Varying an antibody Fv against the MTH538 TIR-like domain

This site on the MTH538 TIR-like domain from Flavobacteriales posed a problem of mixed chemistry. Lysines and glutamates lay among leucine and isoleucine side chains, so a binder had to cover nonpolar surface while accommodating charges of both signs. All structures and binding effects described here came from computation, and none was measured.

Target sequence: MKYFVCYTIRDKEITFSLLQHYANFLKISGDVYIDLINNNSLDKQKRVFQELDQCDVLIIIETKNVYNSKWVELEINRALELKKEIVKISVKSILEKISNSNTFC

Starting antibody: VH: EVQLVESGGGLVQPGGSLRLSCAASGFDIDTIWIHWVRQAPGKGLEWVASIEADSDLEYYADSVKGRFTISADTSKNTAYLQMNSLRAEDTAVYYCAREAESGVYNAFGTLDYWGQGTLVTVSS VL: DIQMTQSPSSLSASVGDRVTITCRASQSGVKLVAWYQQKPGKAPKLLIYSTDTLQSGVPSRFSGSRSGTDFTLTISSLQPEDFATYYCQQVSPRRMTFGQGTKVEIK

A model of the two together, with the target as the first chain:
Amino acid sequence: MKYFVCYTIRDKEITFSLLQHYANFLKISGDVYIDLINNNSLDKQKRVFQELDQCDVLIIIETKNVYNSKWVELEINRALELKKEIVKISVKSILEKISNSNTFC
Amino acid sequence: EVQLVESGGGLVQPGGSLRLSCAASGFDIDTIWIHWVRQAPGKGLEWVASIEADSDLEYYADSVKGRFTISADTSKNTAYLQMNSLRAEDTAVYYCAREAESGVYNAFGTLDYWGQGTLVTVSS
Amino acid sequence: DIQMTQSPSSLSASVGDRVTITCRASQSGVKLVAWYQQKPGKAPKLLIYSTDTLQSGVPSRFSGSRSGTDFTLTISSLQPEDFATYYCQQVSPRRMTFGQGTKVEIK
């Protein structure tokens, strides 16, 4: 299972720490692409579309401005064109999943 | 089974207010987008407002911004549309509809269940 | 804003006819549409999502297709229950836009 995580840094609740913890949670069940963490290529747009084309699931972290981002709009439109599975999740739900994952510590 | 039931429509004077309700059953509205779509007599469908309670997100059409407020009470599994400063052009049947669930085949952004509508008439 | 322009605005047809309705997006960014059927005094009913995928319980005489910015709903053999108004809807991002509708009437 390959996950592509779609978000906007325009919303303050989207932090590197949140994305890293969520990536660690998702890595239990598959490979994860998060552009902020994983994209060090010279042509970032090309890398993004390569990873998007290869993913099985697009995950949208729903925050106030995510649907107002033109970059996010391009990612969503590409996923729709390729008929990828789309999952929507709130920051609240992510935090619950991360917390439940850590309860055995 | 999934059902949506609108209520609260009626006759109101210009400048007046109404509150519409959308009672949902067969699913929890907490993580499901609920939309209000209206249809003026003899006219087409016009999106009005949307809410997803879990993410605390709401969106409005430009024609209703500042006048209408969408909200949800997840304990009652009900969405609301508060309509203030009503105008004659707000006269329509108001439908509530739910967006197709997340994680199912790519029905993203489509309205798979609709209520039967409630009529709002704004007239002197 | 993205506009969805339906044509024709109305048509007359007989039972058994092949009917084609077109919805044109004003921008090439629109990749997928949904189609709805509405009978007088009733709520709209989802027919097709993702441009060409039938909703559960929709008869196979309905089909959808795309060519560029043109999206097409086809009814291969019109039945008496198919006389209704049909709407397209663009499904990409939170800018929900409907076409103006196409009324299919008895000839």

HC and LC mark the antibody's heavy and light chains, each numbered sequentially, and residues without a prefix belong to the target. In the starting model, HC F108 lay against I60, I76, L80, I86 and K88, while HC D54, HC E99 and LC D52 paired with K92, K88 and K83, respectively. This design served as the current lead at the outset.

1. HC D54Y + HC Y59G + HC E99R + LC K31R. HC D54 had hydrogen-bonded to S90 and S93 and paired with K92, and HC E99 had paired with K88. HC Y59 had rested on Y67, and LC K31 on E81. The variant badly underperformed in silico. It could not be placed reliably, perhaps because the acids serving K92 and K88 were gone and an arginine now faced a lysine.

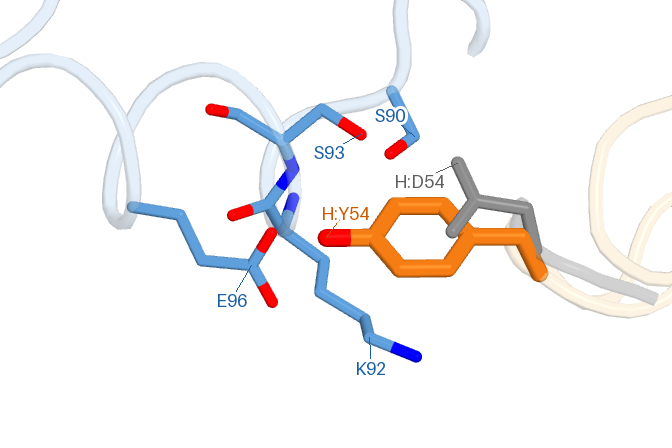
HC D54Y overlaid on the earlier pose near S90, K92 and S93, with the old side chain gray, the new one orange and target residues blue. Throughout, dashed lines are the polar contacts of just the one model drawn; the text follows the consensus of the predictions, so the two can differ.

2. HC W33H + HC D54E + HC S102V. HC W33 had both covered and hydrogen-bonded to E62, HC D54 had engaged S90, K92 and S93, and HC S102 had bonded to the K88 backbone. This combination came out behind in the prediction. The histidine kept the hydrogen bond without the packing, the glutamate lost the K92 salt bridge, and the valine traded its bond for contact with V87 and K88. Any of these losses could have mattered.

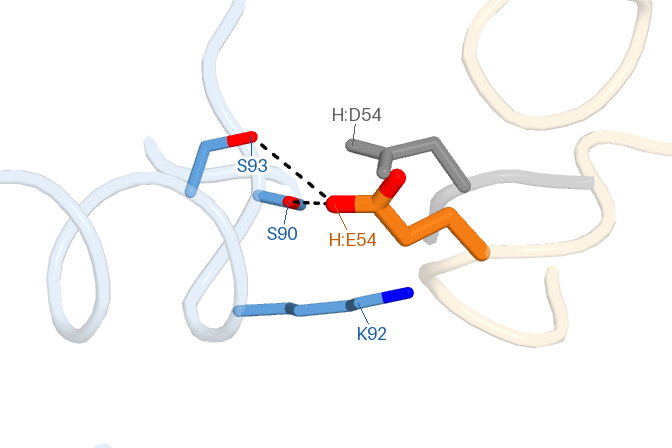
HC D54E beside S90, K92 and S93.

3. HC S102R + LC V91E. The serine had bonded to the K88 backbone, and the valine had grazed L80. In silico, the pair underperformed by a wide margin. No dependable pose emerged, though a positive charge near K88 and an acid near nonpolar L80 were both plausible liabilities.

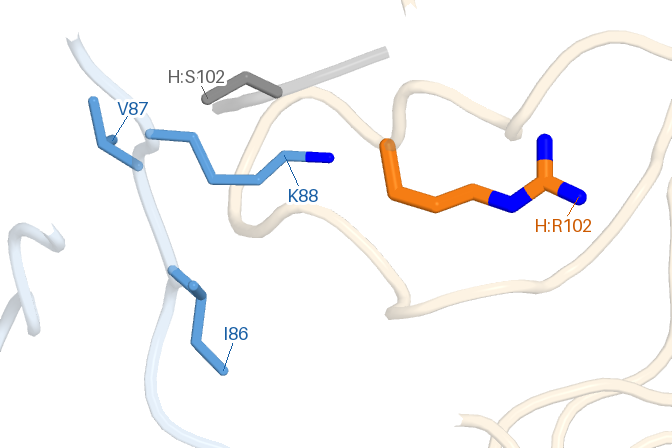
HC S102R overlaid on the earlier pose near I86, V87 and K88.

4. HC S55H + HC N106S + LC P93E. HC S55 had skimmed E62 and S90, HC N106 had hydrogen-bonded to the K84 backbone, and LC P93 had leaned on E73. The prediction put this variant far behind. Its placement was uncertain, but a glutamate facing E73 may have been repelled, and serine may have been too short to reach K84.

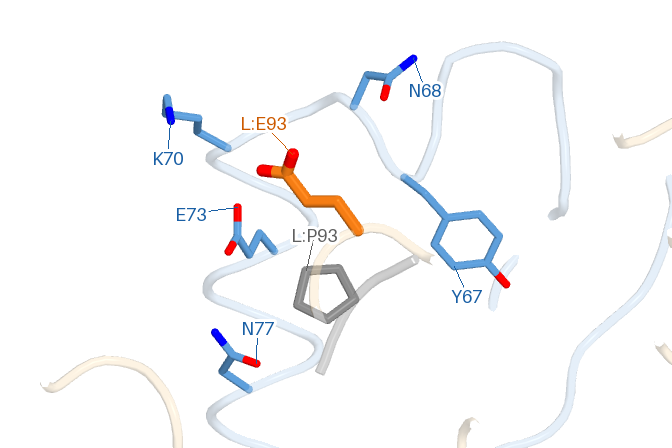
LC P93E overlaid on the earlier pose near Y67, E73 and N77.

5. HC D54T + HC S55N + HC L57Y + HC S102E. The old residues had, in order, engaged S90, K92 and S93, brushed E62 and S90, covered E62, T63 and K64, and bonded to the K88 backbone. The variant underperformed severely in silico. With no trustworthy pose, losing the charge opposite K92 was only one possible explanation.

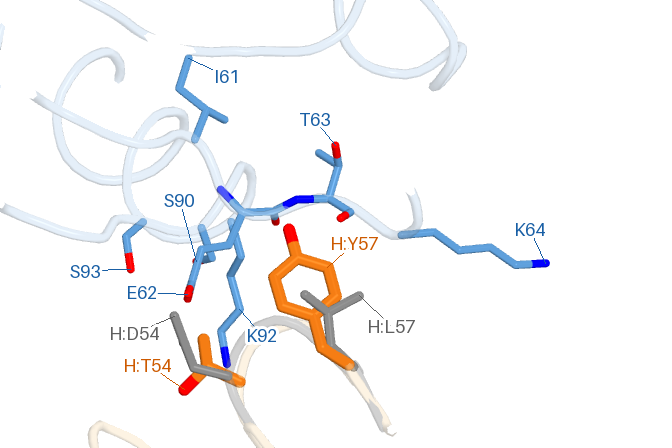
HC L57Y and HC D54T overlaid on the earlier pose near E62, K64, S90 and K92.

6. HC D30E + HC E52S + LC K31P + LC R95V. HC D30 had scarcely reached K92, HC E52 had sat near the like-charged E62, LC K31 had touched E81, and LC R95 had no stable partner. The variant outperformed the start in silico and became the current lead. HC E30 formed a salt bridge with K92, LC P31 settled on N77 and L80, and HC S55 gained a hydrogen bond to E62, although HC F108 left I60. Relieving repulsion at E62 probably helped, but no swap was isolated.

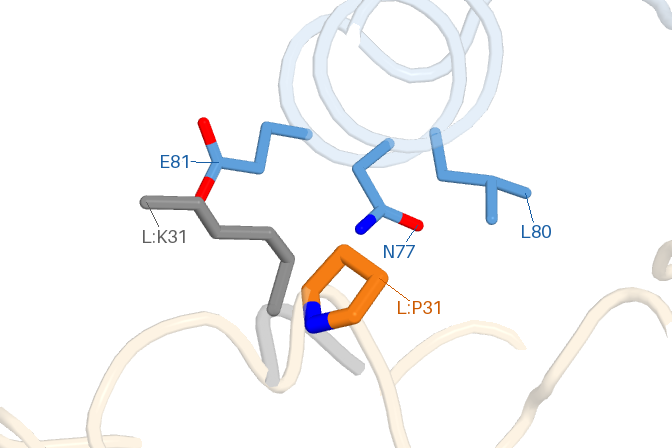
LC K31P beside N77, L80 and E81.

7. HC E30A + HC S55T + HC L57H + HC S102M. HC E30 had paired with K92, HC S55 had bonded to E62, HC L57 had covered E62 through K64, and HC S102 had grazed I86 through K88. These swaps came out far behind in the prediction. The binding geometry was unresolved. Alanine could not have kept the salt bridge, and the other swaps may have crowded the interface.

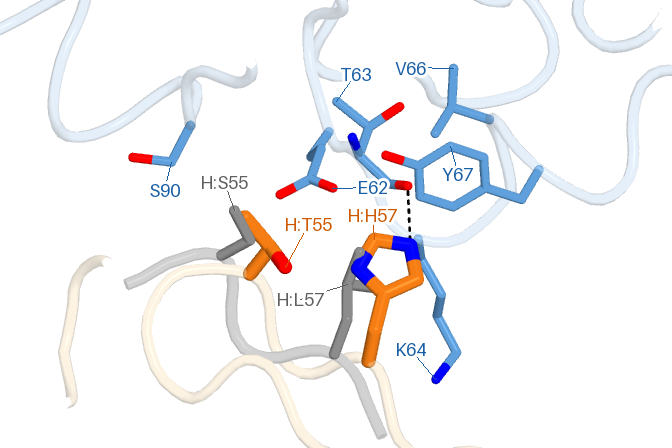
HC L57H and HC S55T near E62, T63, K64 and Y67.

8. HC A107K + LC G29N + LC T53N. HC A107 had lacked a lasting contact, while LC G29 and LC T53 had only brushed N77 and K83, respectively. Coming out ahead in the prediction, this variant took over as the current lead. LC N29 bonded to N77 through its own backbone, LC N53 hydrogen-bonded to K83, and HC K107 found no partner. HC F108 also regained I60, and LC R94 paired with E73. The added polar contacts plausibly secured the light chain.

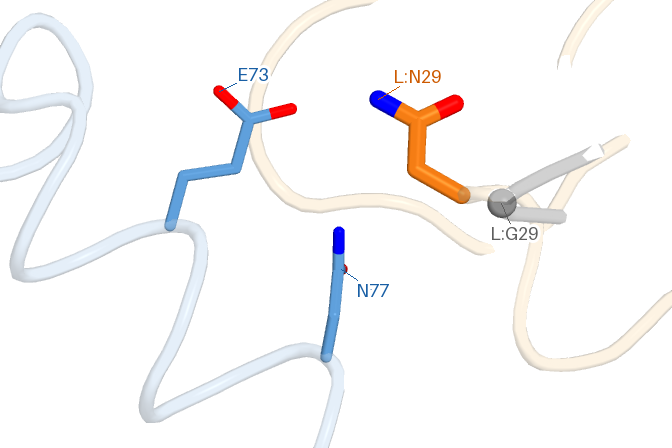
LC G29N near E73 and N77.

9. HC Y59H + HC Y105P. HC Y59 had rested against Y67, and HC Y105 had made no consistent contact. The pair outperformed the current lead in silico and was carried forward. The contacts did not explain this: the histidine hardly met Y67, the proline had no steady partner, and LC R94 lost its salt bridge to E73. Proline may have stiffened the third heavy-chain loop in a useful shape.

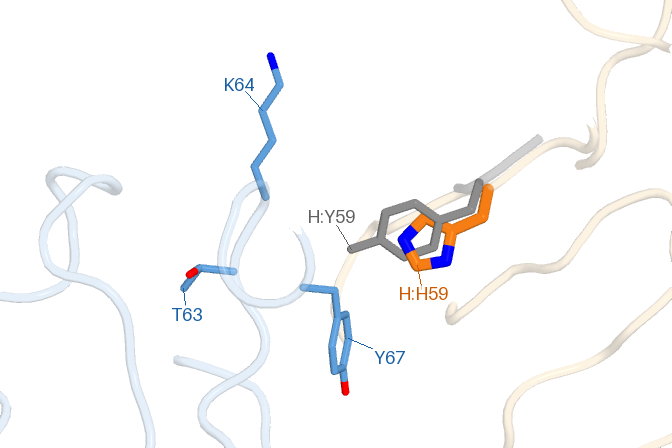
HC Y59H near T63, K64 and Y67.

10. HC E30D + LC S92R. The glutamate had paired with K92, and the serine had no regular partner. The prediction came out about level, so the current lead stayed. HC D30 also bridged to K92, suggesting that either acid could now serve there. LC R92 added a salt bridge to E73 without evident net benefit.

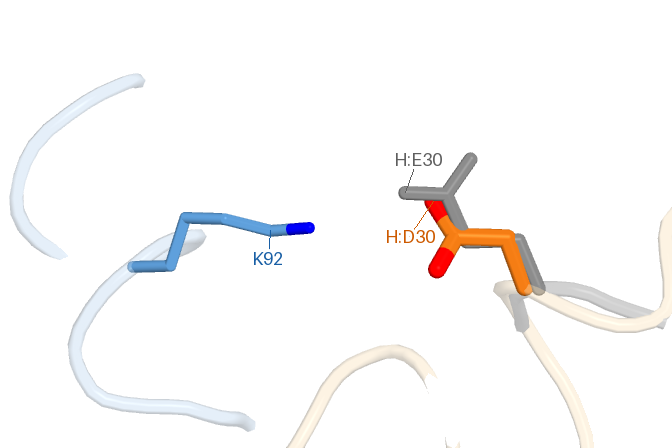
HC E30D beside K92.

11. HC V104H + HC N106I + LC N29T + LC S50L. HC V104 had grazed E85, and HC N106 had bonded to the K84 backbone. The backbones of LC N29 and LC S50 had bonded to N77 and K83, respectively. The variant underperformed in silico. Those hydrogen bonds all disappeared and HC H104 made no stable contact. Packing of HC I106 on K84 and E85 apparently did not compensate.

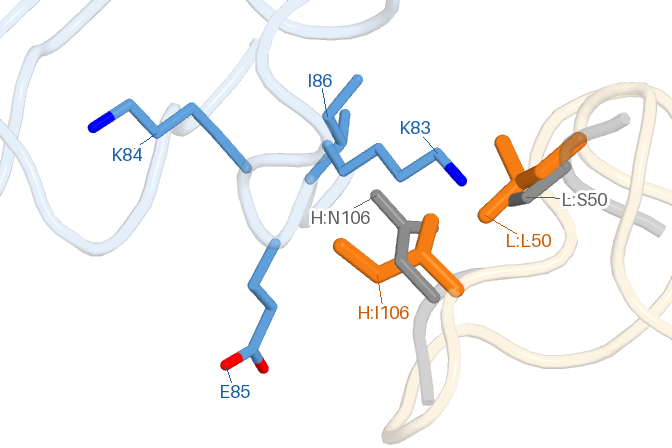
HC N106I and LC S50L near K83, K84 and E85.

12. HC D54S + HC H59M + LC P31Q + LC P93E. HC D54 had engaged S90, K92 and S93, and HC H59 had skimmed Y67. LC P31 had covered N77, L80 and E81, and LC P93 had covered Y67 and I76. The result fell far behind in the prediction. HC M59 packed against Y67, but HC S54 managed only a backbone bond to S90, LC Q31 lost N77, and HC F108 left I60. The missing salt bridge and the placement of LC E93 near acidic E73 were likely costs.

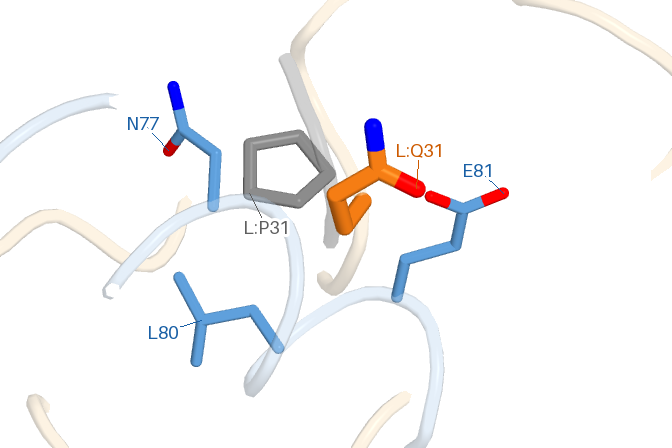
LC P31Q beside N77, L80 and E81.

13. HC S102E + LC P93H. The serine had lightly touched I86 and V87, and the proline had rested on Y67 and I76. This pair heavily underperformed in silico. The contacts gave no clear reason, since the glutamate packed on V87 and the histidine added E73 to the proline's partners. Burying polar groups or losing proline's rigidity might have outweighed the extra contact.

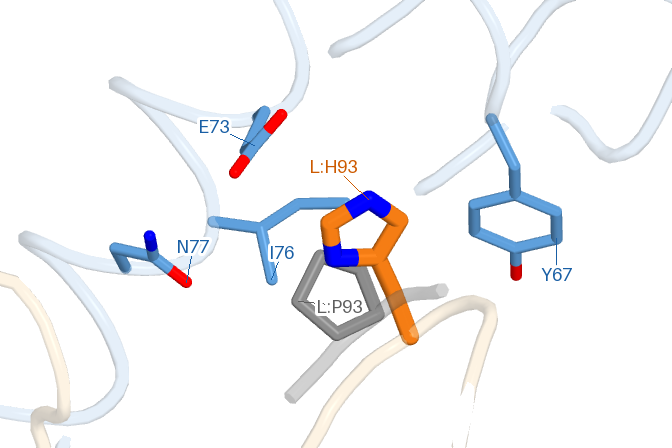
LC P93H among Y67, E73, I76 and N77.

14. HC G103K + HC N106M + LC N29H + LC P93Y. HC G103 had grazed E85, HC N106 and LC N29 had bonded to K84 and N77, respectively, and LC P93 had covered Y67 and I76. The prediction left the variant far behind. The tyrosine gained a hydrogen bond to E73, but the bonds to K84 and N77 vanished, the methionine lay on K83, and the lysine still hardly reached E85. Those losses, or the removal of proline, may have dominated.

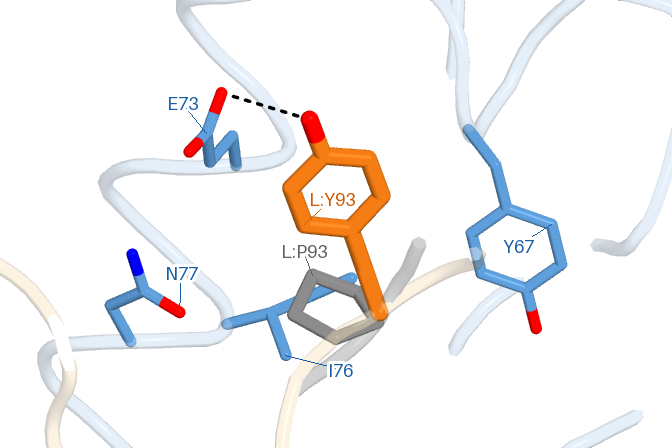
LC P93Y among Y67, E73, I76 and N77.

15. HC D54E + HC H59Y + HC N106H. The aspartate had engaged S90, K92 and S93, the histidine had brushed Y67, and the asparagine had bonded to the K84 backbone. Together the swaps underperformed in silico. HC Y59 restored packing on Y67, and HC H106 lay against L80 and K83. The likelier costs were the lost K84 bond and the failure of HC E54 to pair with K92.

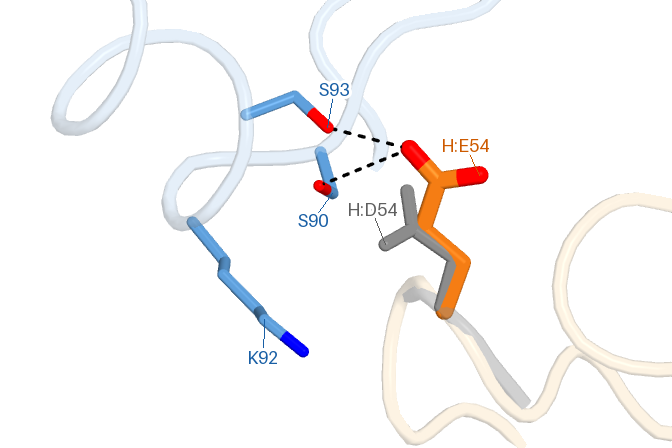
HC D54E near S90, K92 and S93.

16. HC D54S + HC H59V + HC E99Y + LC N29Q. HC D54 had held S90, K92 and S93, HC H59 had skimmed Y67, HC E99 had paired with K88, and LC N29 had bonded to N77. The variant came out behind by a large margin in the prediction. The valine had no steady partner, and the other new residues only grazed the target. Stripping the acids from opposite K88 and K92 probably weighed heavily.

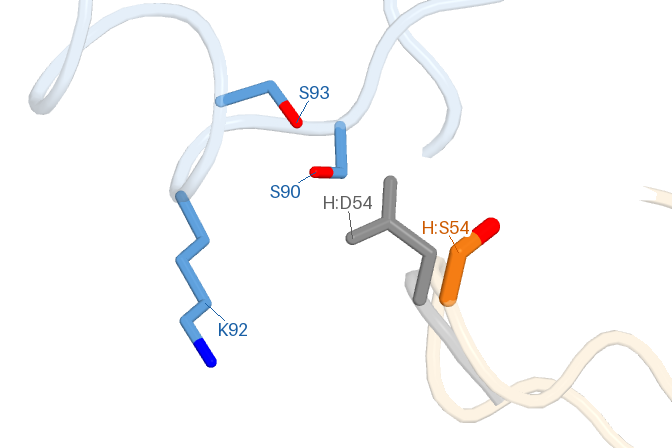
HC D54S near S90, K92 and S93.

17. HC D54E + HC N106H + LC R94K. HC D54 had engaged S90, K92 and S93, HC N106 had bonded to the K84 backbone, and LC R94 had brushed Y67. The variant roughly matched the current lead in silico and was not adopted. HC E54 retained only S90, HC H106 bonded to the K83 backbone, and LC K94 packed on Y67 and bonded to N68. These gains may have offset the heavy-chain losses, which resembled those of variant 15.

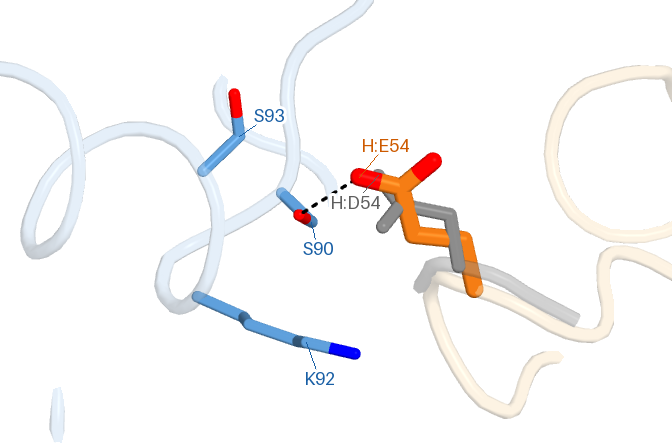
HC D54E alongside S90, K92 and S93.

Variant 9 was the best overall, combining the swaps of variants 6, 8 and 9. It far outperformed the start in silico, and its interface was modelled with confidence.

Final antibody: VH: EVQLVESGGGLVQPGGSLRLSCAASGFDIETIWIHWVRQAPGKGLEWVASISADSDLEHYADSVKGRFTISADTSKNTAYLQMNSLRAEDTAVYYCAREAESGVPNKFGTLDYWGQGTLVTVSS VL: DIQMTQSPSSLSASVGDRVTITCRASQSNVPLVAWYQQKPGKAPKLLIYSTDNLQSGVPSRFSGSRSGTDFTLTISSLQPEDFATYYCQQVSPRVMTFGQGTKVEIK

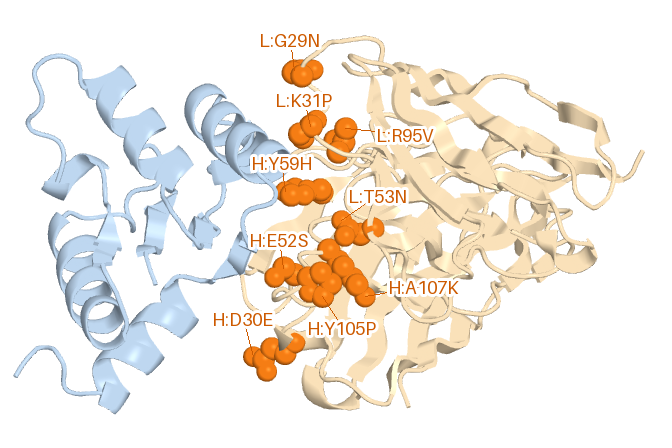
The whole final complex, with the target pale blue, the antibody pale orange and side chains that differ from the start as orange spheres.

The predictions favored a nonpolar core ringed by acids facing the target's lysines, although the grouped swaps left individual contributions uncertain. The core was aromatic HC F108 on I60, I76, L80, I86 and K88, supported by LC L32 and LC P31 at L80 and compact LC P93 at Y67 and I76. Around it, HC E99 met K88, LC D52 met K83, and an acid at HC 30 joined HC D54 at K92. Aspartate fitted HC 54 best, as glutamate never kept that salt bridge in the models.

Neutral side chains suited E62, namely HC W33, HC S55 and HC L57, with a small serine at HC 52. Hydrogen bonds from HC N106 to the K84 backbone, LC N29 to N77, and LC S50 and LC N53 to K83 completed the rim. The predictions argued against removing the acids opposite K88 and K92, placing acids beside E62 or E73, and exchanging rim hydrogen bonds for packing alone. Every variant that replaced LC P93 or enlarged HC S102 also came out behind, always in company with other swaps.